Scientist: The target is a DUF2513 domain-containing protein from Bacillaceae.

Target sequence: MKRDMELIRKILLHLEEKQDVNNWDSVVIEKYDPKVISYHIKLLYQAGLIEAKPLNTKDSYGMWLAKGLTWDGHDFIDAIKNDNIWAKIKGGIKSKGLELGQVSFAVLKEYAKMELKNILGIDG

Starting minibinder sequence: NEDEKILRIWVKYVKYWTQVMRDGGDEEKLRRLERVHTKFVRKVQQGASEEELEALEREMESIV

Predicted complex (target, then binder):
């Protein structure tokens, strides 16, 4: 299953808007396959961007619950939730002959931080 | 246990979501499935009775 970076962005925005920060929720994104969403919850947990856990049963196929964003998760979504920044990131990756899913989370985090610094006029 | 109850509704949700998408992706039905699924998961964590959980399962089944 390939990484869907648009879904990742939607999941992070969903968790930022979450009202009950103490509950473990099944994340639902309209028109996305629940199994695909759950797989991306696992990926976001592994990347350190969200607080999440798998169901404690052998029959769960990557069924993951999410609680909220980590500190790093907040920093990441704040950098990419602006549509202009997100478009620049996607355009920059495509201009190098790459697809968004071919770039690691670590590289995307640094790219997003760089684009935010550029917009703010900060050296680096 | 909570995980088993959550898995129970999740399996049904995946099944019905897939069926609705196969049948043309009716947005109202998808939204209703999502709402019932989300409510069930919250109710499990709040300690809702099996009777209340079964009522939510019937509500989900009625959408499809």
């Amino acid at each position: 299953m390939k990484r869907d970076m648009e879904l990742i962005r939607k999941i992070l925005l969903h968790l930022e808007e979450k009202q009950d920060v103490n509950n473990w929720d099944s994340v639902v994104i309209e028109k996305y396959d629940p199994k695909v969403i759950s797989y991306h919850i696992k990926l976001l947990y592994q990347a350190g961007l969200i607080e999440a856990k798998p169901l404690n049963t052998k029959d769960s196929y990557g069924m993951w619950l999410a609680k909220g964003l980590t500190w790093d998760g907040h920093d990441f979504i704040d950098a990419i939730k602006n549509d202009n920044i997100w478009a620049k990131i996607k355009g920059g990756i495509k201009s190098k002959g790459l697809e968004l899913g071919q770039v690691s989370f670590a590289v995307l985090k640094e790219y997003a931080k760089m684009e935010l610094k550029n917009i703010l006029g900060i050296d680096g | 246990n909570e995980d088993e109850k959550i898995l129970r509704i999740w399996v049904k949700y995946v099944k019905y979501w897939t069926q609705v998408m196969r049948d043309g992706g009716d947005e109202e039905k998808l939204r209703r499935l999502e709402r019932v699924h989300t409510k069930f998961v919250r109710k499990v964590q709040q300690g809702a009775s099996e009777e209340e959980l079964e009522a939510l399962e019937r509500e989900m089944e009625s959408i499809v």

Colleague: All the structures and binding outcomes we discuss are computed predictions, not measurements.

Scientist: Should I prioritize p.Tyr13Phe + p.Leu30Ser when choosing which binders to make?

Colleague: No, predicted binding falls sharply. In the starting binder, Tyr13 on the first helix rests against target Pro34, while Leu30 on the second has no lasting target contact. The mutant cannot be placed reliably, and neither mutation can be singled out.

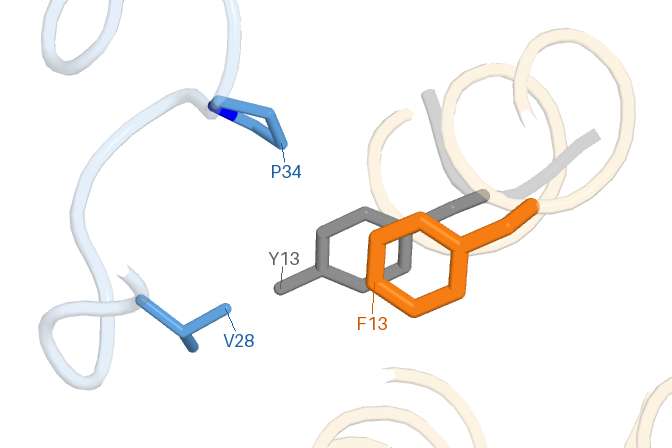
p.Tyr13Phe overlaid on the earlier pose near target Val28 and Pro34, with the old side chain gray, the new one orange and target residues blue. Only one of the repeated predictions is pictured each time, with dashes for its possible hydrogen bonds; some don't hold up in repeat predictions, and the text doesn't count them.

Scientist: How does p.Val14Thr affect the bound state?

Colleague: The modelled bound state is destabilised, so we keep the starting design. Binder Val14 lies against target Pro34 and Lys35. Threonine swaps a methyl for a hydroxyl and keeps only the Lys35 contact, though that loss alone may not explain the result.

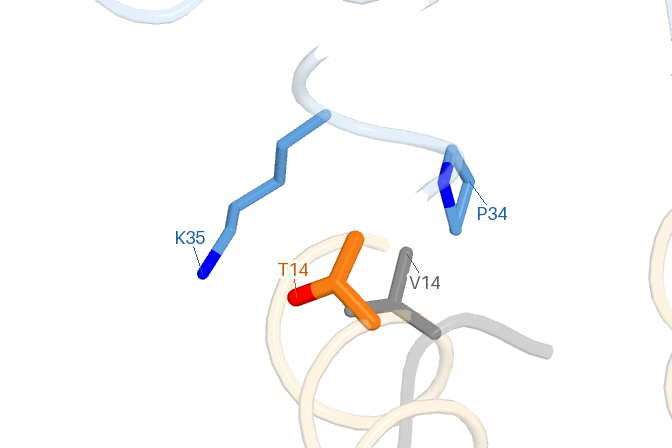
p.Val14Thr beside target Pro34 and Lys35.

Scientist: What happens to affinity with p.His37Tyr + p.Thr38Ile?

Colleague: Predicted affinity rises, making this the best design so far. On the second helix, Tyr37 keeps histidine's hydrogen bond and packing with target Ser26 and also reaches target Val28. Ile38 settles against that valine, which threonine only grazed, and binder Glu34 gains a hydrogen bond to the target's Lys31 backbone. Covering the nonpolar valine probably helps, but the mutations share the credit. Both carry forward.

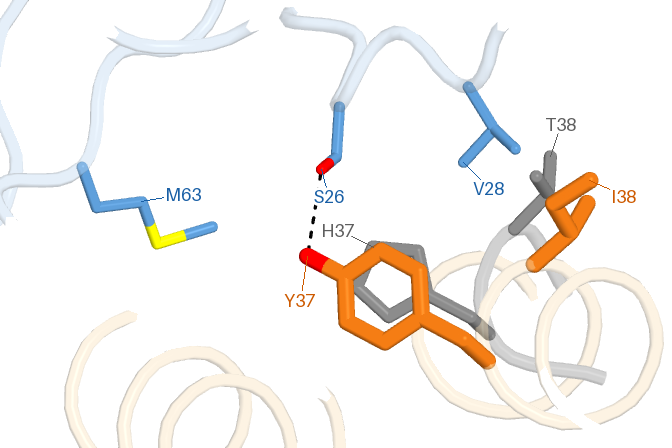
p.His37Tyr + p.Thr38Ile with target Ser26, Val28 and Met63.

Scientist: Would p.Glu27Tyr + p.Ile38Asp + p.Gln45Ile alter the binder's hold?

Colleague: Yes, it is predicted to loosen severely, with no dependable bound arrangement. The mutations remove the side chains that form a salt bridge with target Lys31, cover Val28 and hydrogen-bond to the Trp24 backbone, respectively. A charge beside valine could be costly, but any of them may contribute.

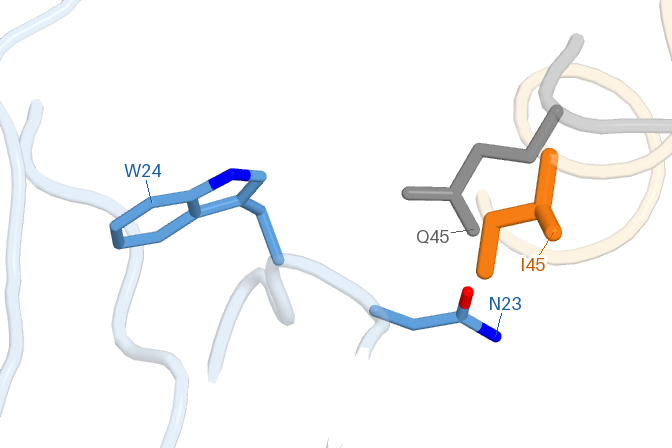
p.Gln45Ile overlaid on the earlier pose near target Asn23 and Trp24.

Scientist: What do you predict for target engagement with p.Trp17Tyr?

Colleague: Probably weaker engagement. Binder Trp17, on the first helix, spreads across target Lys31, Tyr32, Asp33 and Pro34, where a loop meets a helix. Tyrosine hydrogen-bonds to the Tyr32 backbone but packs against only Asp33 and Pro34. Its smaller ring seems to cover too little of this stretch.

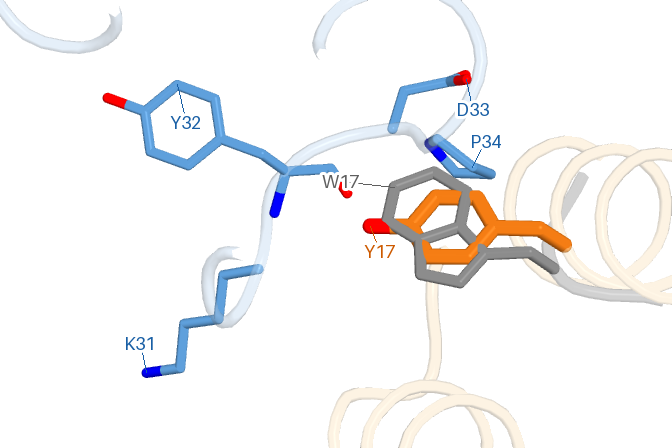
p.Trp17Tyr against target Lys31, Tyr32, Asp33 and Pro34.

Scientist: Should I prioritize p.Trp17Tyr + p.Ile38Val + p.Gln45Asn?

Colleague: No, expected binding falls relative to the best design so far. Tyr17 again covers less of the target, while Val38 still meets target Val28. Asn45, shorter than glutamine, loses the hydrogen bond to the target's Trp24 backbone. The tyrosine is unfavorable on its own, so the cost of the others is unclear.

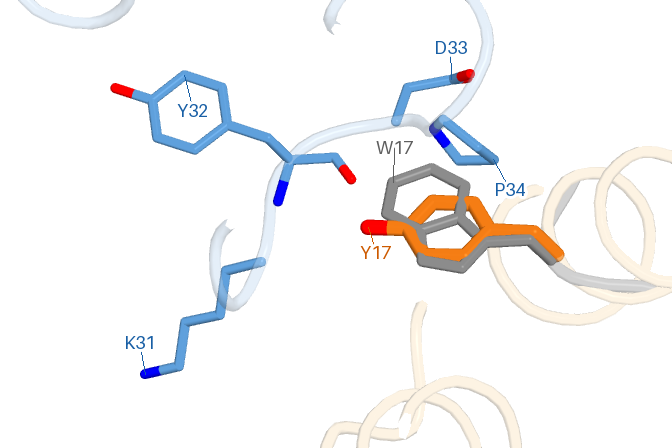
The p.Trp17Tyr mutation of this design, with target Lys31 through Pro34.

Scientist: How would you characterise the impact of p.Ile38Trp on the bound state?

Colleague: It is strongly destabilised in the prediction. Isoleucine fits against target Val28, whereas the tryptophan design has no convincing placement. Both are hydrophobic, so I suspect the indole is too bulky here.

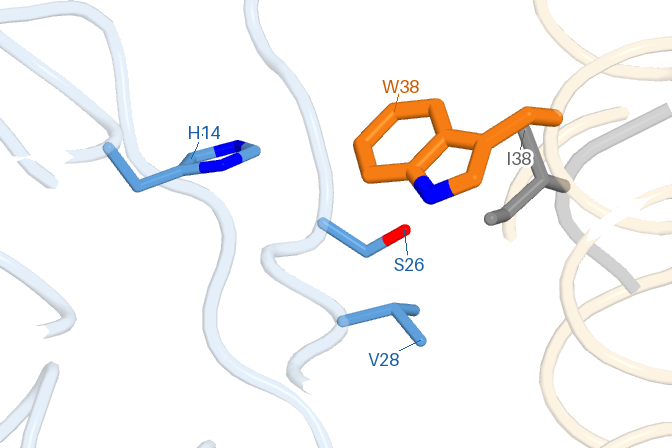
p.Ile38Trp near target His14, Ser26 and Val28.

Scientist: What happens to affinity when p.Trp17Gln is introduced?

Colleague: Computed affinity falls steeply. Glutamine hydrogen-bonds to target Asp33 and Lys35 but gives up tryptophan's broad packing. The binder shifts, its Ile6 leaving target Leu55 and its Val14 leaving target Pro34. New polar contacts apparently cannot replace the large ring.

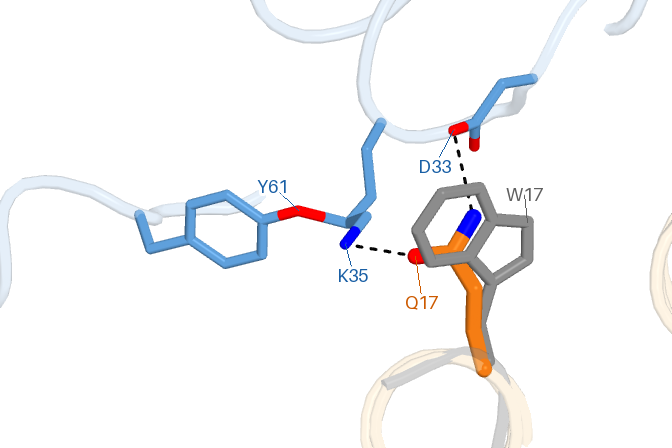
p.Trp17Gln near target Asp33, Lys35 and Tyr61, with the old binder overlaid on the new pose.

Scientist: Would p.Val14Ser alter the hold on the target?

Colleague: Yes, the hold is predicted to tighten, and Ser14 joins the best design so far. Serine only brushes target Pro34 and Lys35, where valine packed, but binder Thr18 gains a hydrogen bond to Lys35. Being smaller than valine or threonine, serine may leave room for that arrangement.

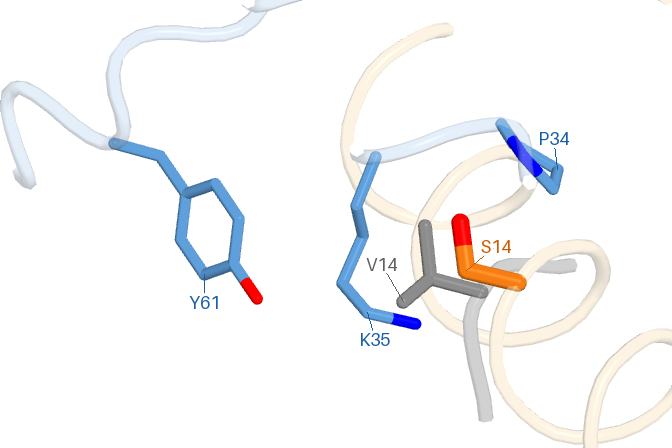
p.Val14Ser with target Pro34, Lys35 and Tyr61.

Scientist: Predict the consequence of p.Leu7Val + p.Val11Phe + p.Trp17Gln for engagement.

Colleague: Probably much weaker engagement, and no reliable complex emerges. Binder Leu7 had rested on target Leu55 and Thr57, while Val11 had no regular partner. The Trp17 mutation was already damaging alone and could suffice to explain this.

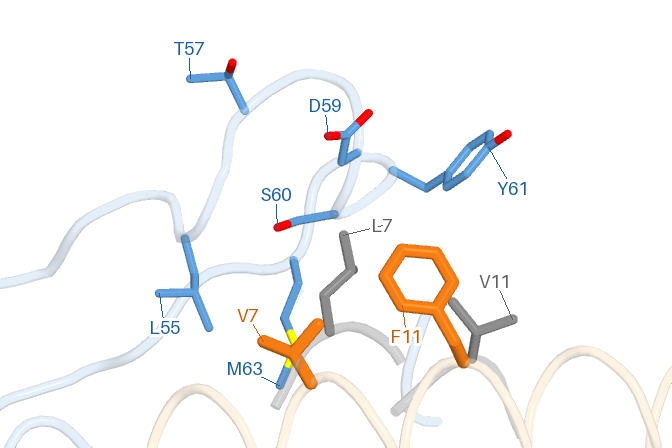
p.Leu7Val + p.Val11Phe near target Leu55, Thr57, Tyr61 and Met63.

Scientist: Is p.Trp10His + p.Tyr13Met + p.Ile38Leu one to prioritize?

Colleague: No, predicted binding drops greatly, leaving the binder's position uncertain. Its Trp10 had contacted target Pro34, Lys35 and Met63, with Tyr13 also on Pro34 and Ile38 on Val28. Less aromatic surface around the proline is a plausible cause, though these effects cannot be separated.

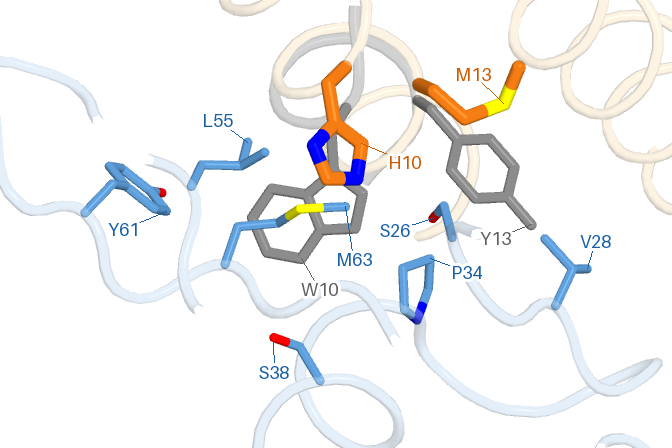
p.Trp10His + p.Tyr13Met overlaid on the earlier pose near target Val28, Pro34, Ser38 and Met63.

Scientist: What does p.Ile38Asn do to the bound state?

Colleague: The modelled complex is greatly destabilised. Asparagine hardly reaches target Val28, and target Lys31 loses both its packing with binder Trp17 and its backbone hydrogen bond with binder Glu34. This suggests position 38 needs a well-fitting nonpolar side chain, which may also steady neighboring contacts.

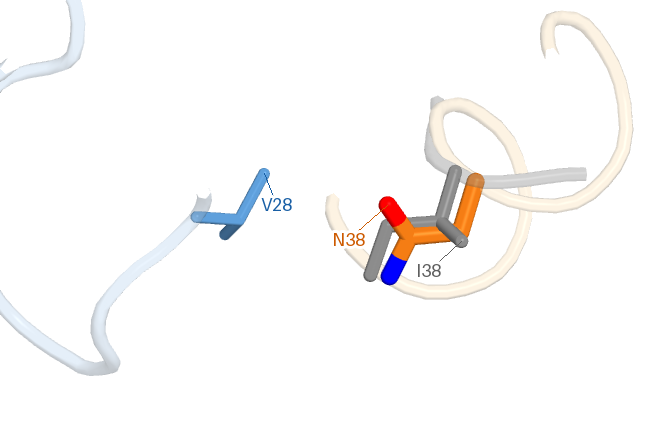
p.Ile38Asn beside target Val28.

Scientist: How does affinity respond to p.Tyr13Trp + p.Glu34Arg?

Colleague: It is predicted to fall sharply, with no trustworthy bound structure. Binder Tyr13 had touched target Pro34, while Glu34 met target Val28 and the Lys31 backbone. Arginine might relieve Glu34's repulsion from target Glu30, but both replacements add bulk, and either could disturb the fit.

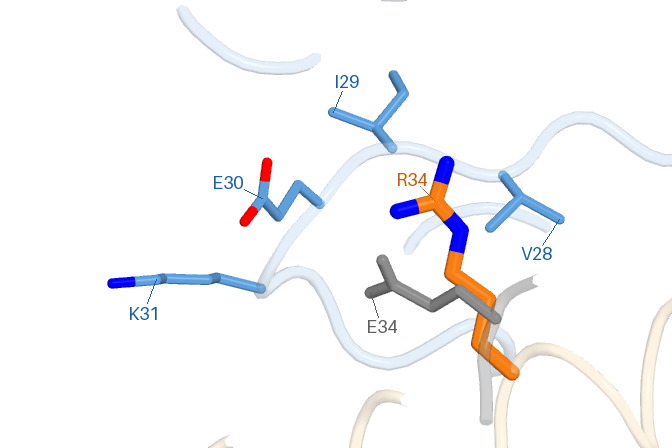
p.Glu34Arg with target Val28, Ile29, Glu30 and Lys31.

Scientist: Would p.Ile6Tyr change the binder's hold?

Colleague: Yes, the predictions suggest a looser hold. Binder Ile6 sits against target Leu55, whereas tyrosine merely skims Trp24, Leu55, Met63 and Leu65. Binder Trp17 and Glu27 also stop packing against target Lys31. A snug aliphatic contact seems preferable to these glancing ones.

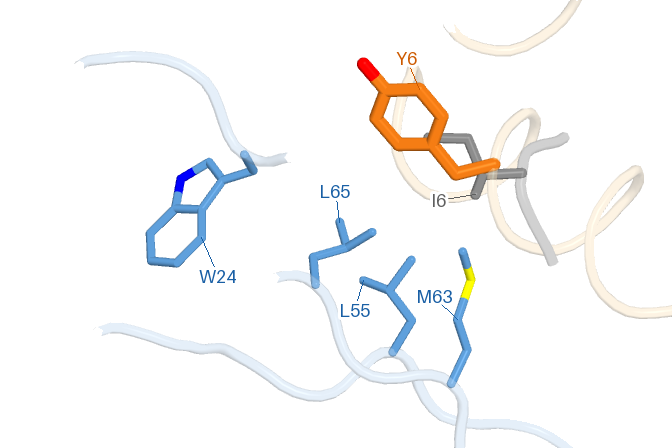
p.Ile6Tyr among target Trp24, Leu55, Met63 and Leu65.

Scientist: What is your prediction for engagement with p.Trp17His?

Colleague: Probably far weaker engagement. Histidine stays against target Asp33 and Pro34 but loses Lys31 and Tyr32. As with tyrosine and glutamine, the likely problem is that it cannot span the loop as tryptophan does.

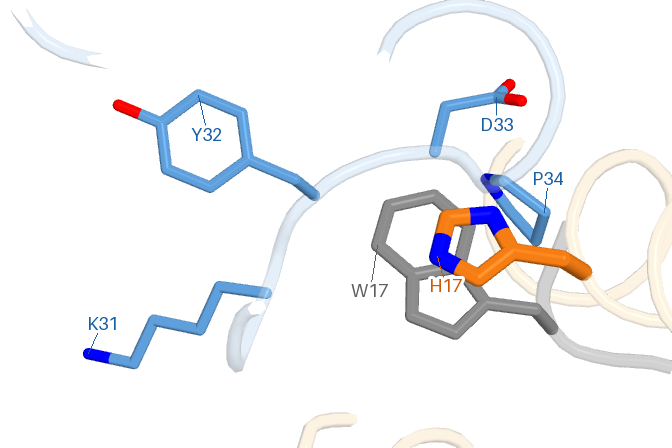
p.Trp17His against target Lys31, Tyr32, Asp33 and Pro34.

Scientist: Should p.Leu7Gln + p.Glu27Leu + p.Tyr37Asn be a priority?

Colleague: No, computed binding falls a long way. The binder shifts, and its residue 7 trades target Leu55 and Thr57 for Tyr61. Leu27 cannot form the salt bridge to target Lys31. Asn37 still hydrogen-bonds to target Ser26 but loses the ring's packing on Ser26 and Val28. Any of these changes could matter.

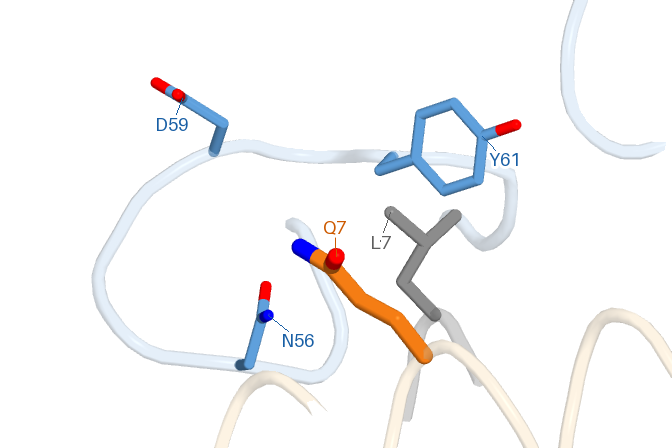
p.Leu7Gln near target Asn56, Asp59 and Tyr61, with the old binder overlaid on the new pose.

Scientist: How would you characterise the bound state with p.Tyr37Lys?

Colleague: It is predicted to be much less stable, and the binder finds no clear placement. Tyrosine offers both a hydrogen bond to target Ser26 and a flat surface against Ser26 and Val28. Flexible, charged lysine presumably cannot supply that combination.

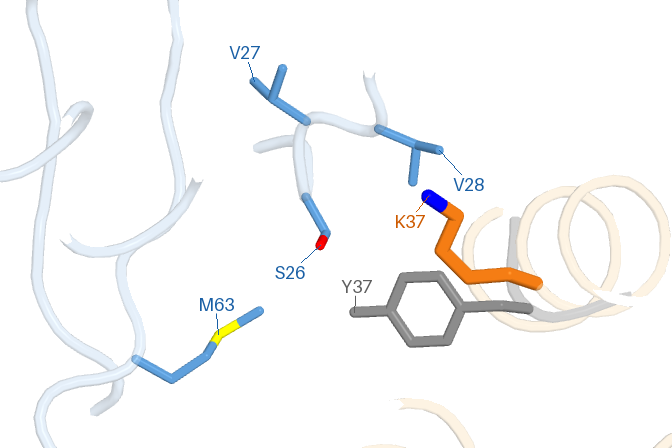
p.Tyr37Lys overlaid on the earlier pose near target Ser26, Val27, Val28 and Met63.

Scientist: What happens to affinity with p.Met21Lys + p.Glu34Ala + p.Phe40Tyr?

Colleague: Predicted affinity rises, and all three are kept. Ala34 rests against target Glu30, where glutamate had brought a like charge. Binder Arg31 now packs there too, and Trp17 gains hydrogen bonds to the target backbone at Glu30 and Tyr32. In exchange, Glu34's hydrogen bond and Glu27's salt bridge to target Lys31 disappear, as does Thr18's bond to target Lys35. Binder positions 21 and 40 make no consistent target contact before or after. Relief of repulsion is therefore plausible, but alanine's contribution is not isolated.

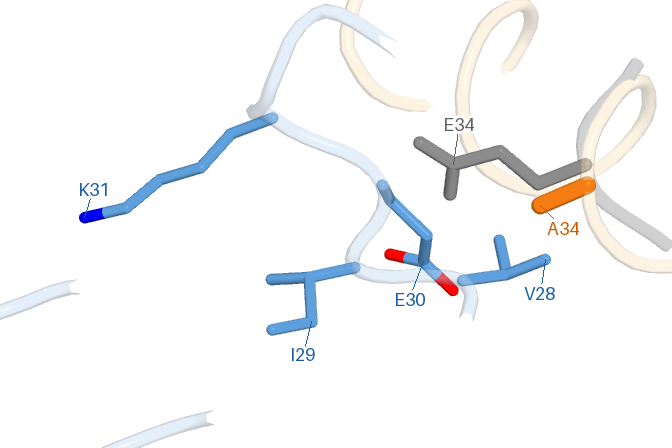
p.Glu34Ala with target Val28, Ile29, Glu30 and Lys31.

Scientist: Which design is best overall?

Colleague: That one, carrying p.Val14Ser + p.Met21Lys + p.Glu34Ala + p.His37Tyr + p.Thr38Ile + p.Phe40Tyr. Its predicted binding is far better than the starting design's, and its interface is modelled with confidence.

Final sequence: NEDEKILRIWVKYSKYWTQVKRDGGDEEKLRRLARVYIKYVRKVQQGASEEELEALEREMESIV

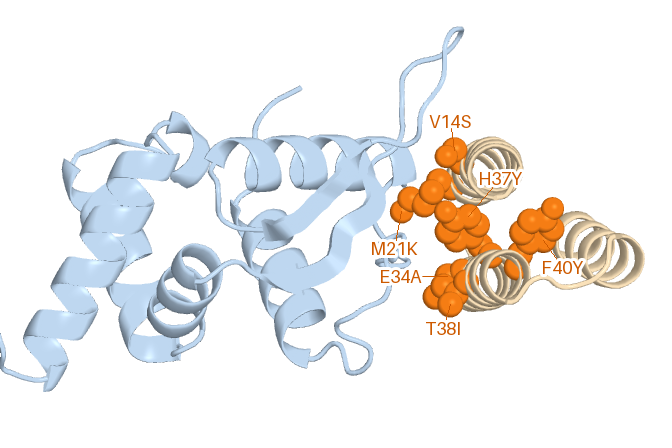
The final complex, with the target pale blue, the binder pale orange and side chains that differ from the start as orange spheres.

Scientist: So what does this target want from a binder?

Colleague: On the first helix, the predictions favor tryptophan at 17, spanning target Lys31 through Pro34. They support keeping Trp10 and Tyr13 around that proline, though those change only alongside other mutations. They prefer small serine at 14, and retain aliphatic Ile6 and Leu7 by target Leu55, Thr57 and Met63.

On the second helix, they favor tyrosine at 37 and medium-sized, nonpolar isoleucine at 38 over target Ser26 and Val28. Less certainly, they favor small, neutral alanine at 34 beside target Glu30, and glutamine at 45 reaching the target's Trp24 backbone. They argue against smaller side chains at 17, tyrosine at 6, lysine at 37, and polar or very bulky residues at 38.